Biochemist: The target is the large ribosomal subunit protein uL13 from Thermoprotei: MLLAGGEAREIVVDGSGMIMGRLASVVAKLLLAGWRVNVVNAEKIVLSGDPRMVVESYRTTVLGVKSHFSHKWRPKRPRTPQRLFKHAVRGMLPKNKARGRRALARLRVYVGVPDELKGREFVRFPEADASRLSSHYIELGAVARQLGWKGGVEK

The starting design is a 68-residue minibinder: GKEEELRRLRRQMRKGRRDYLRAVRVVRRTAKRQGLPEKDLQKVLRILRDEYREFRREVEEEIEEVLQ

Computed backbone of the complex, before any changes:
Amino acid sequence: MLLAGGEAREIVVDGSGMIMGRLASVVAKLLLAGWRVNVVNAEKIVLSGDPRMVVESYRTTVLGVKSHFSHKWRPKRPRTPQRLFKHAVRGMLPKNKARGRRALARLRVYVGVPDELKGREFVRFPEADASRLSSHYIELGAVARQLGWKGGVEK
Amino acid sequence: GKEEELRRLRRQMRKGRRDYLRAVRVVRRTAKRQGLPEKDLQKVLRILRDEYREFRREVEEEIEEVLQ
């Protein structure tokens, strides 16, 4: 990624234990405000609900694995926690507008913590903290694995 | 009976406040380092504050429900 030069508004957000939709909402607002947002530990972002229902929902709506009867079967593509979270944020930005595309371009999403960010101070958002959930949730990494992802930093 | 639940909710409140204040500190430090205009800084601080107020309201409502 090319840096924007000497005017980078940038933060690093710890996604671990953060509720997917609530985190994506806050992140979208920050992106629209012009901030570059790095989300780390995306595999540990959580989704509330019954795990089987959550995974099936993503299989049919988020991954675009549905096919029209007039189209060929779509190839299976691995879906990573990064792509799943970025998709959620994209759904909260202005669609078909340059402003939304520029905002989304300011988002970086990582599995684990990349070396370049290990010295940074991470922020967490209390509104998105899963400590507010009952005991029914699934990590985004587990969802991704059920959708074909091979796993995080293992290789 | 409900004292354990109140302790859990109060812990949530303390943690949330700590996380919010850290986010504010990081944003202010970044703005100072980058020389951001005050208006731009206040816009992001308002976003953080509004999200924090929403969190507080939700926890306070849960506490009220426990206390009846």

Where does it sit?

Structural biologist: Its two helices reach from target Arg9 and Trp35, past Lys29, to the stretch from Glu121 to Arg132. All structures and binding effects here come from evaluating computed interfaces, not from measurements. Each mutant carries swaps in the template, meaning the best binder so far.

Biochemist: Binder Arg22 salt-bridges target Glu121 and hydrogen-bonds to the Phe122 backbone, while binder Asp40 pairs with target Arg9. Tighter or looser binding after R22H and D40Q?

Structural biologist: Looser, as predicted, with no dependable pose. Neutralizing the acid beside target Arg9 may hurt, though neither swap is isolated.

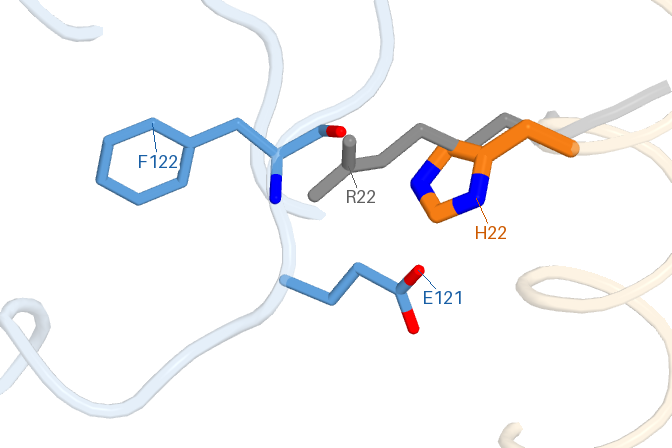
R22H is overlaid on the template's pose near target Glu121 and Phe122, with the old side chain gray, the new orange and target residues blue. Here and below, any dashes link polar atoms that lie close in one sampled model; some don't hold up in repeat predictions, and the text doesn't count them.

Biochemist: Next, R22N comes with K43E, where the binder's lysine rests on target Ala33. Gain, loss or neutral?

Structural biologist: A predicted gain, and this becomes the template. Binder Asn22 gives up the salt bridge but keeps the backbone hydrogen bond, Glu43 still meets target Ala33, and binder Gln34 picks up target Glu7. Shedding positive charge may suit a site rich in basic residues.

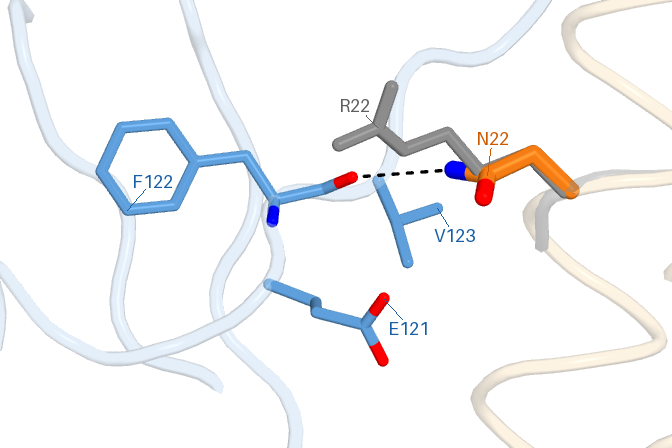
R22N is shown with target Glu121, Phe122 and Val123.

Biochemist: Binder Lys15 pairs with target Asp129 near Arg124, and binder Leu48 lies against target Phe125. Do K15R and L48A improve or spoil binding?

Structural biologist: They are expected to spoil it badly, leaving no reliable placement. Arginine preserves the charge, so I suspect the hydrophobic bulk lost with leucine.

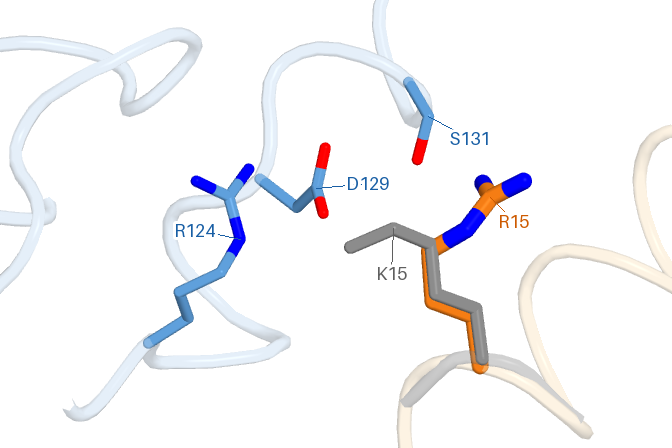
K15R is overlaid on the template's pose near target Arg124, Asp129 and Ser131.

Biochemist: Binder Ile47 touches target Lys29, and binder Glu51 bridges to that lysine, beside target Val26 and Glu127. Tighter or looser after I47E and E51R?

Structural biologist: Far looser in the prediction, and the pose is unresolved. Plausibly, glutamate removes a nonpolar contact while arginine repels target Lys29.

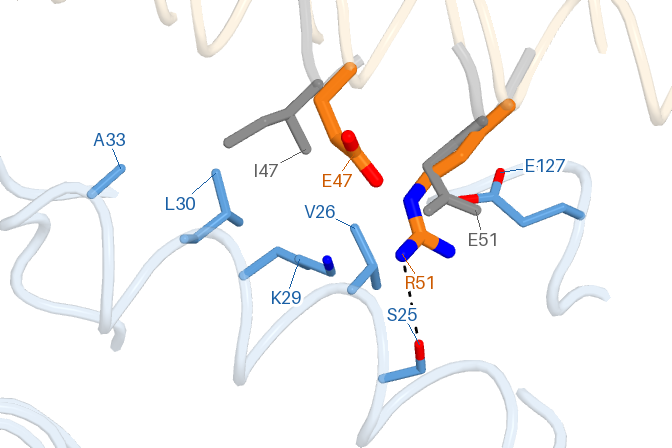
E51R and I47E are shown with target Val26, Lys29, Leu30 and Glu127.

Biochemist: Binder Gln12 leans on target Arg132, and binder Thr30 on target Trp35. How would you label Q12M with T30V?

Structural biologist: A large computed loss, without a trustworthy pose. Both swaps remove polar groups, but the contacts don't reveal which matters.

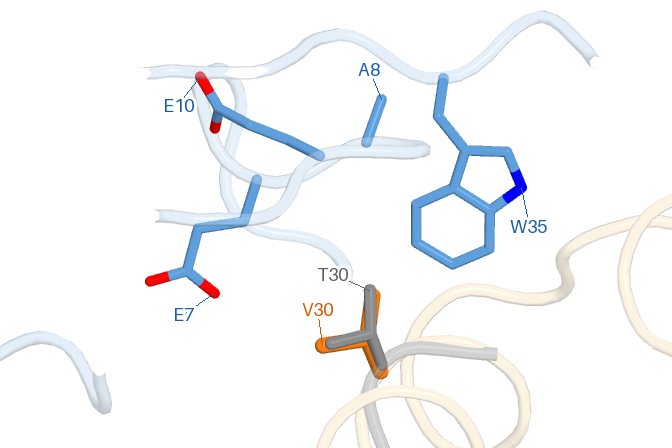
T30V is overlaid on the template's pose near target Ala8, Glu10 and Trp35.

Biochemist: Binder Tyr20 grazes target Pro126, and binder Arg33 pairs with target Glu7. Do Y20Q and R33K help or harm?

Structural biologist: They harm predicted binding, and no clear arrangement emerges. Lysine offers less reach and fewer hydrogen bonds than arginine, though the lost tyrosine ring could also matter.

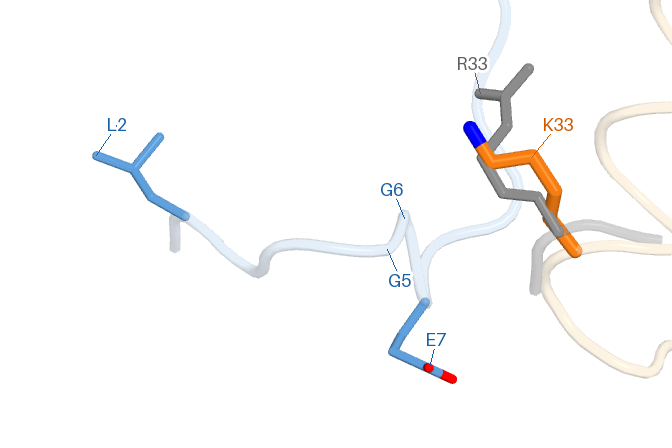
R33K is shown with target Gly5, Gly6 and Glu7.

Biochemist: Binder Val27 sits against target Trp35, while binder Glu54 only brushes target Glu127. Tighter or looser with V27S and E54Q?

Structural biologist: Much looser, by prediction, with no settled pose. Small, polar serine is probably a poor partner for the indole ring.

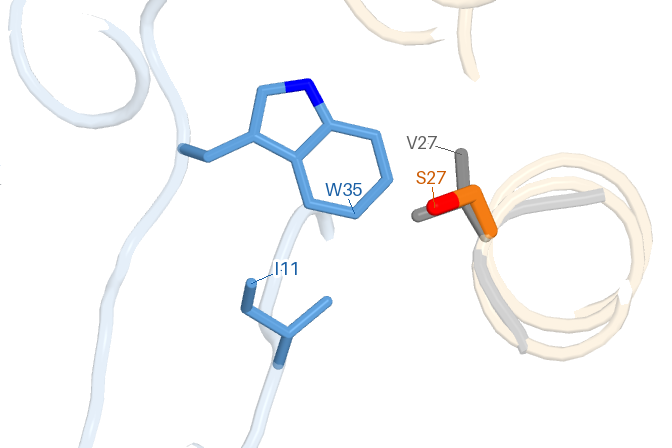
V27S is overlaid on the template's pose near target Ile11 and Trp35.

Biochemist: Binder Glu58 bridges target Arg22 and Arg132, and binder Gln12 also touches the latter. Is Q12E with E58W a gain, a loss or neutral?

Structural biologist: A heavy predicted loss, and the placement is uncertain. Tryptophan cannot balance those arginines, and the new acid at binder position 12 apparently fails to compensate.

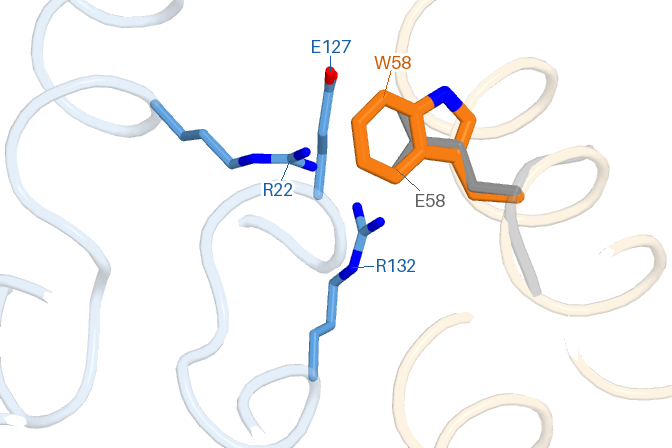
E58W is overlaid on the template's pose near target Arg22, Glu127 and Arg132.

Biochemist: Binder Asp19 contacts target Arg124 and Pro126, close to Asp129. Binder Gln34 touches target Glu7 and Ala8, with a backbone hydrogen bond to the former. Do D19K and Q34F improve or spoil things?

Structural biologist: They spoil modelled binding severely, and no convincing complex results. Phenylalanine cannot make that hydrogen bond, and lysine may repel target Arg124.

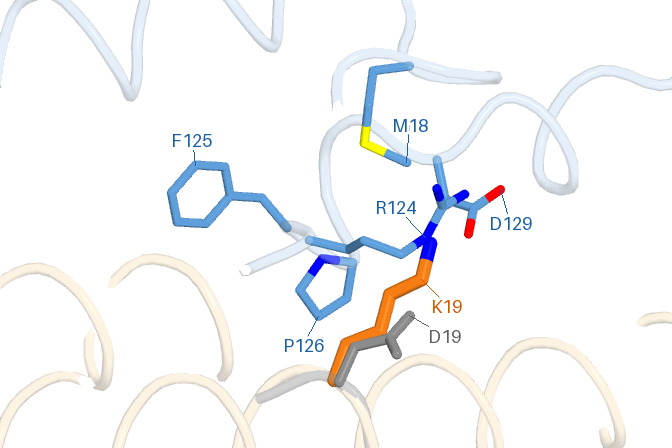
D19K is overlaid on the template's pose near target Arg124, Pro126 and Asp129.

Biochemist: K15R returns beside target Asp129, now with L36I in the binder's loop, where leucine touches target Arg9 and Trp35. Tighter or looser?

Structural biologist: Neither, really, as computed, so the template stays. Binder Arg15 keeps the salt bridge, and Ile36 retains only target Arg9. That points to L48A as the likely trouble in the earlier pairing.

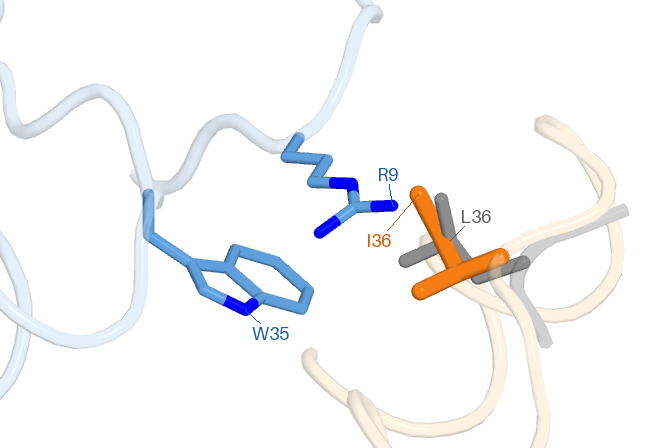
L36I is shown with target Arg9 and Trp35.

Biochemist: Binder Asp40 pairs with target Arg9, and binder Phe55 nestles among target Pro126, Glu127 and Arg132. Your label for D40L with F55D?

Structural biologist: A large predicted loss, lacking a credible pose. Either swap could be responsible: one removes a salt bridge, and the other replaces an aromatic ring with an acid beside target Glu127.

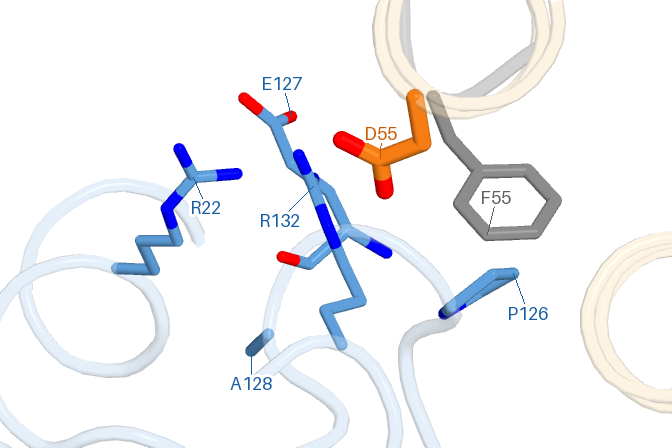
F55D is overlaid on the template's pose near target Pro126, Glu127 and Arg132.

Biochemist: Binder Gly16 just reaches target Pro126. Does G16S help or harm when combined with D40S, opposite target Arg9?

Structural biologist: The pair greatly harms expected binding, and the pose is undefined. Every mutant that neutralizes binder Asp40 fares worse, suggesting its charge matters, although each carries a second swap.

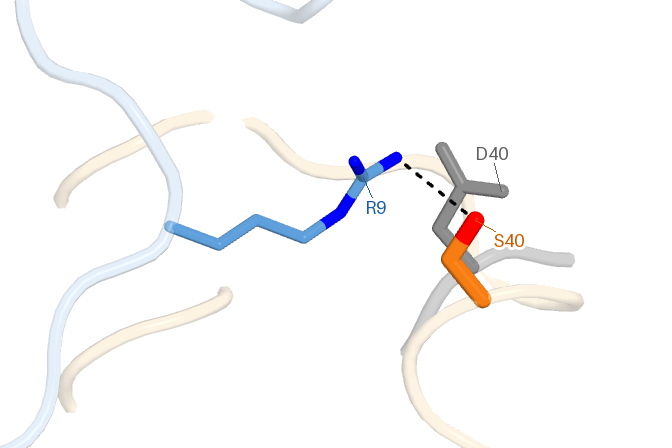
D40S is shown with target Arg9.

Biochemist: In the binder's loop, Gly35 has no steady partner, while Leu36 meets target Arg9 and Trp35. Tighter or looser after G35L and L36W?

Structural biologist: Far looser is the prediction, with no firm placement. The turn may need glycine's backbone freedom, or lack room for tryptophan.

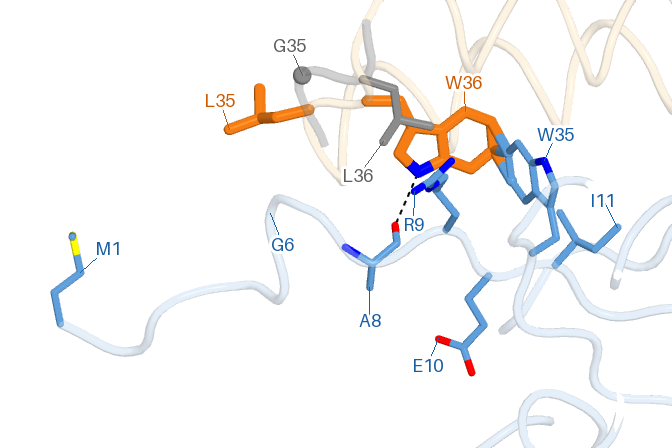
L36W and G35L are shown with target Ala8, Arg9 and Trp35.

Biochemist: Back to binder Asp19, by target Arg124, Pro126 and Asp129, and binder Gln34, on target Glu7 and Ala8. Gain, loss or neutral for D19Y with Q34D?

Structural biologist: A large predicted gain, giving a new template. Binder Tyr19 lies against target Arg124, Pro126 and Asp129, probably replacing charge repulsion with broad ring contact. Binder Asp34 keeps target Ala8 and hydrogen-bonds to the Arg9 backbone. Elsewhere, binder Gln12 gains a hydrogen bond to target Arg132, while binder Ala23 and Leu36 let go of target Val123 and Trp35, respectively. The credit cannot be divided.

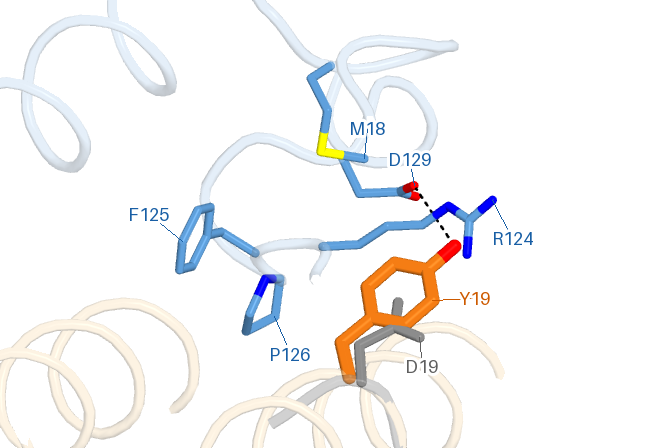
D19Y is shown with target Arg124, Pro126 and Asp129.

Biochemist: Binder Asp40 still pairs with target Arg9, and binder Glu51 with target Lys29, near Val26 and Glu127. Do D40E and E51G improve or spoil binding?

Structural biologist: They improve predicted binding greatly, and both enter the template. Binder Glu40 keeps its salt bridge, Gly51 merely skims target Glu127, and binder Ile47 now reaches target Leu30. Less repulsion from Glu127 and a closer fit may outweigh the lost bridge to Lys29, though the longer acid could contribute too.

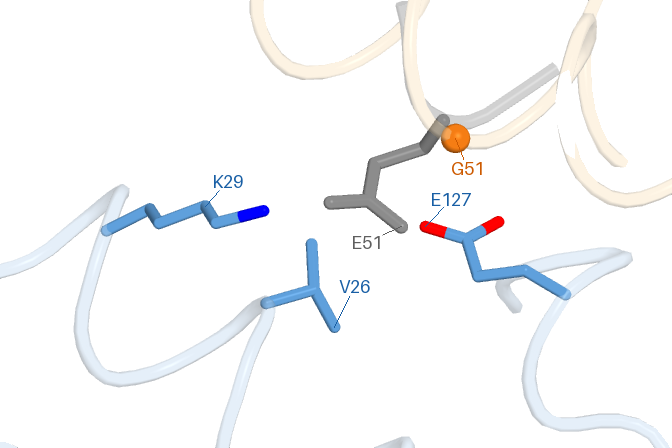
E51G is shown with target Val26, Lys29 and Glu127.

Biochemist: Binder Lys15 bridges to target Asp129, and binder Val44 touches target Trp35. Tighter or looser with K15Y and V44L?

Structural biologist: Looser, as modelled. Binder Tyr15 finds no steady partner, while Leu44 stays on target Trp35. Binder Arg33 loses its backbone bond to target Glu7, and binder Ile47 loses target Leu30. The missing salt bridge may hurt, or the larger leucine may nudge the binder away.

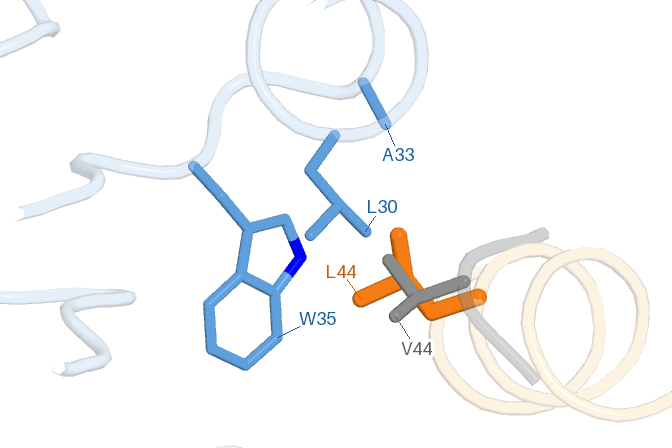
V44L is shown with target Leu30, Ala33 and Trp35.

Biochemist: K15M changes that same lysine, and E62D shortens the binder acid paired with target Arg132. Which label?

Structural biologist: Neutral by prediction, so neither is kept. Binder Asp62 holds the bridge, Met15 has no lasting contact, and Gln12 loses its hydrogen bond to target Arg132. The bridge to target Asp129 therefore looks dispensable.

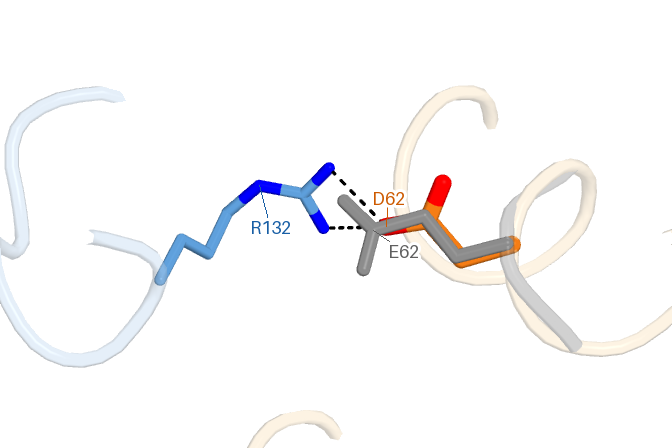
E62D is shown with target Arg132.

Biochemist: Binder Thr30 and Val44 both rest on target Trp35. Do T30I and V44A help or harm?

Structural biologist: They seem to do neither in the prediction, and the template stands. Both keep that contact, and binder Ile30 adds target Arg9. Extra bulk at one position may offset less at the other.

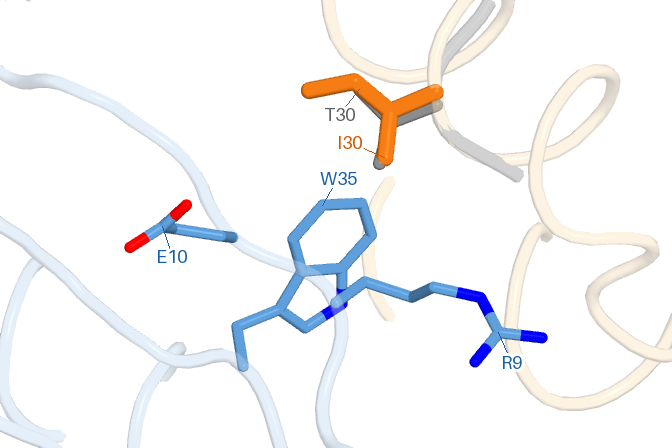
T30I is shown with target Arg9, Glu10 and Trp35.

Biochemist: Which design comes out best overall?

Structural biologist: The one carrying D19Y, R22N, Q34D, D40E, K43E and E51G. It has a confidently modelled interface and is predicted to bind far better than the start: GKEEELRRLRRQMRKGRRYYLNAVRVVRRTAKRDGLPEKELQEVLRILRDGYREFRREVEEEIEEVLQ

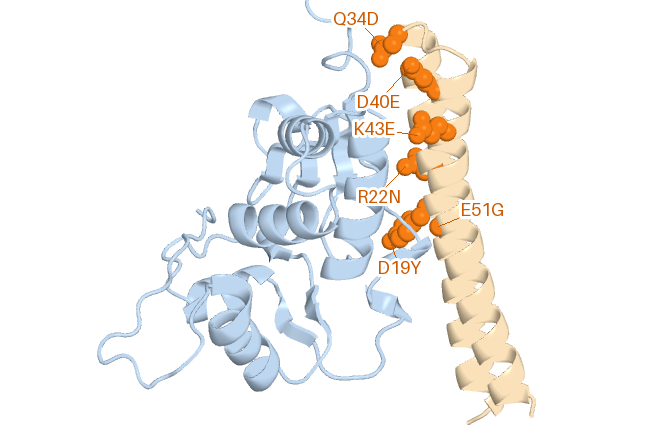
The final complex shows the target in pale blue and the binder in pale orange, with changed side chains as orange spheres.

Biochemist: So what does this target want from a binder?

Structural biologist: The predictions favor acids facing its arginines: binder Glu40 at target Arg9, binder Glu58 at target Arg22 and Arg132, and either acid at binder position 62. They favor aromatic rings, binder Tyr19 and Phe55, around target Pro126, and nonpolar binder Val27, Ile47 and Leu48 against target Trp35, Leu30 and Phe125, respectively. Polar binder Gln12, Asn22, Arg33 and Asp34 hydrogen-bond to the target's backbone. Glycine suits binder position 51, and position 15 is fairly tolerant.

They disfavor neutralizing binder positions 40 or 58, putting positive charge at 19 or 51, shrinking Val27 or Leu48, making Ile47 or Phe55 acidic, and crowding the loop. Since the swaps come in pairs, each single-position preference remains an inference.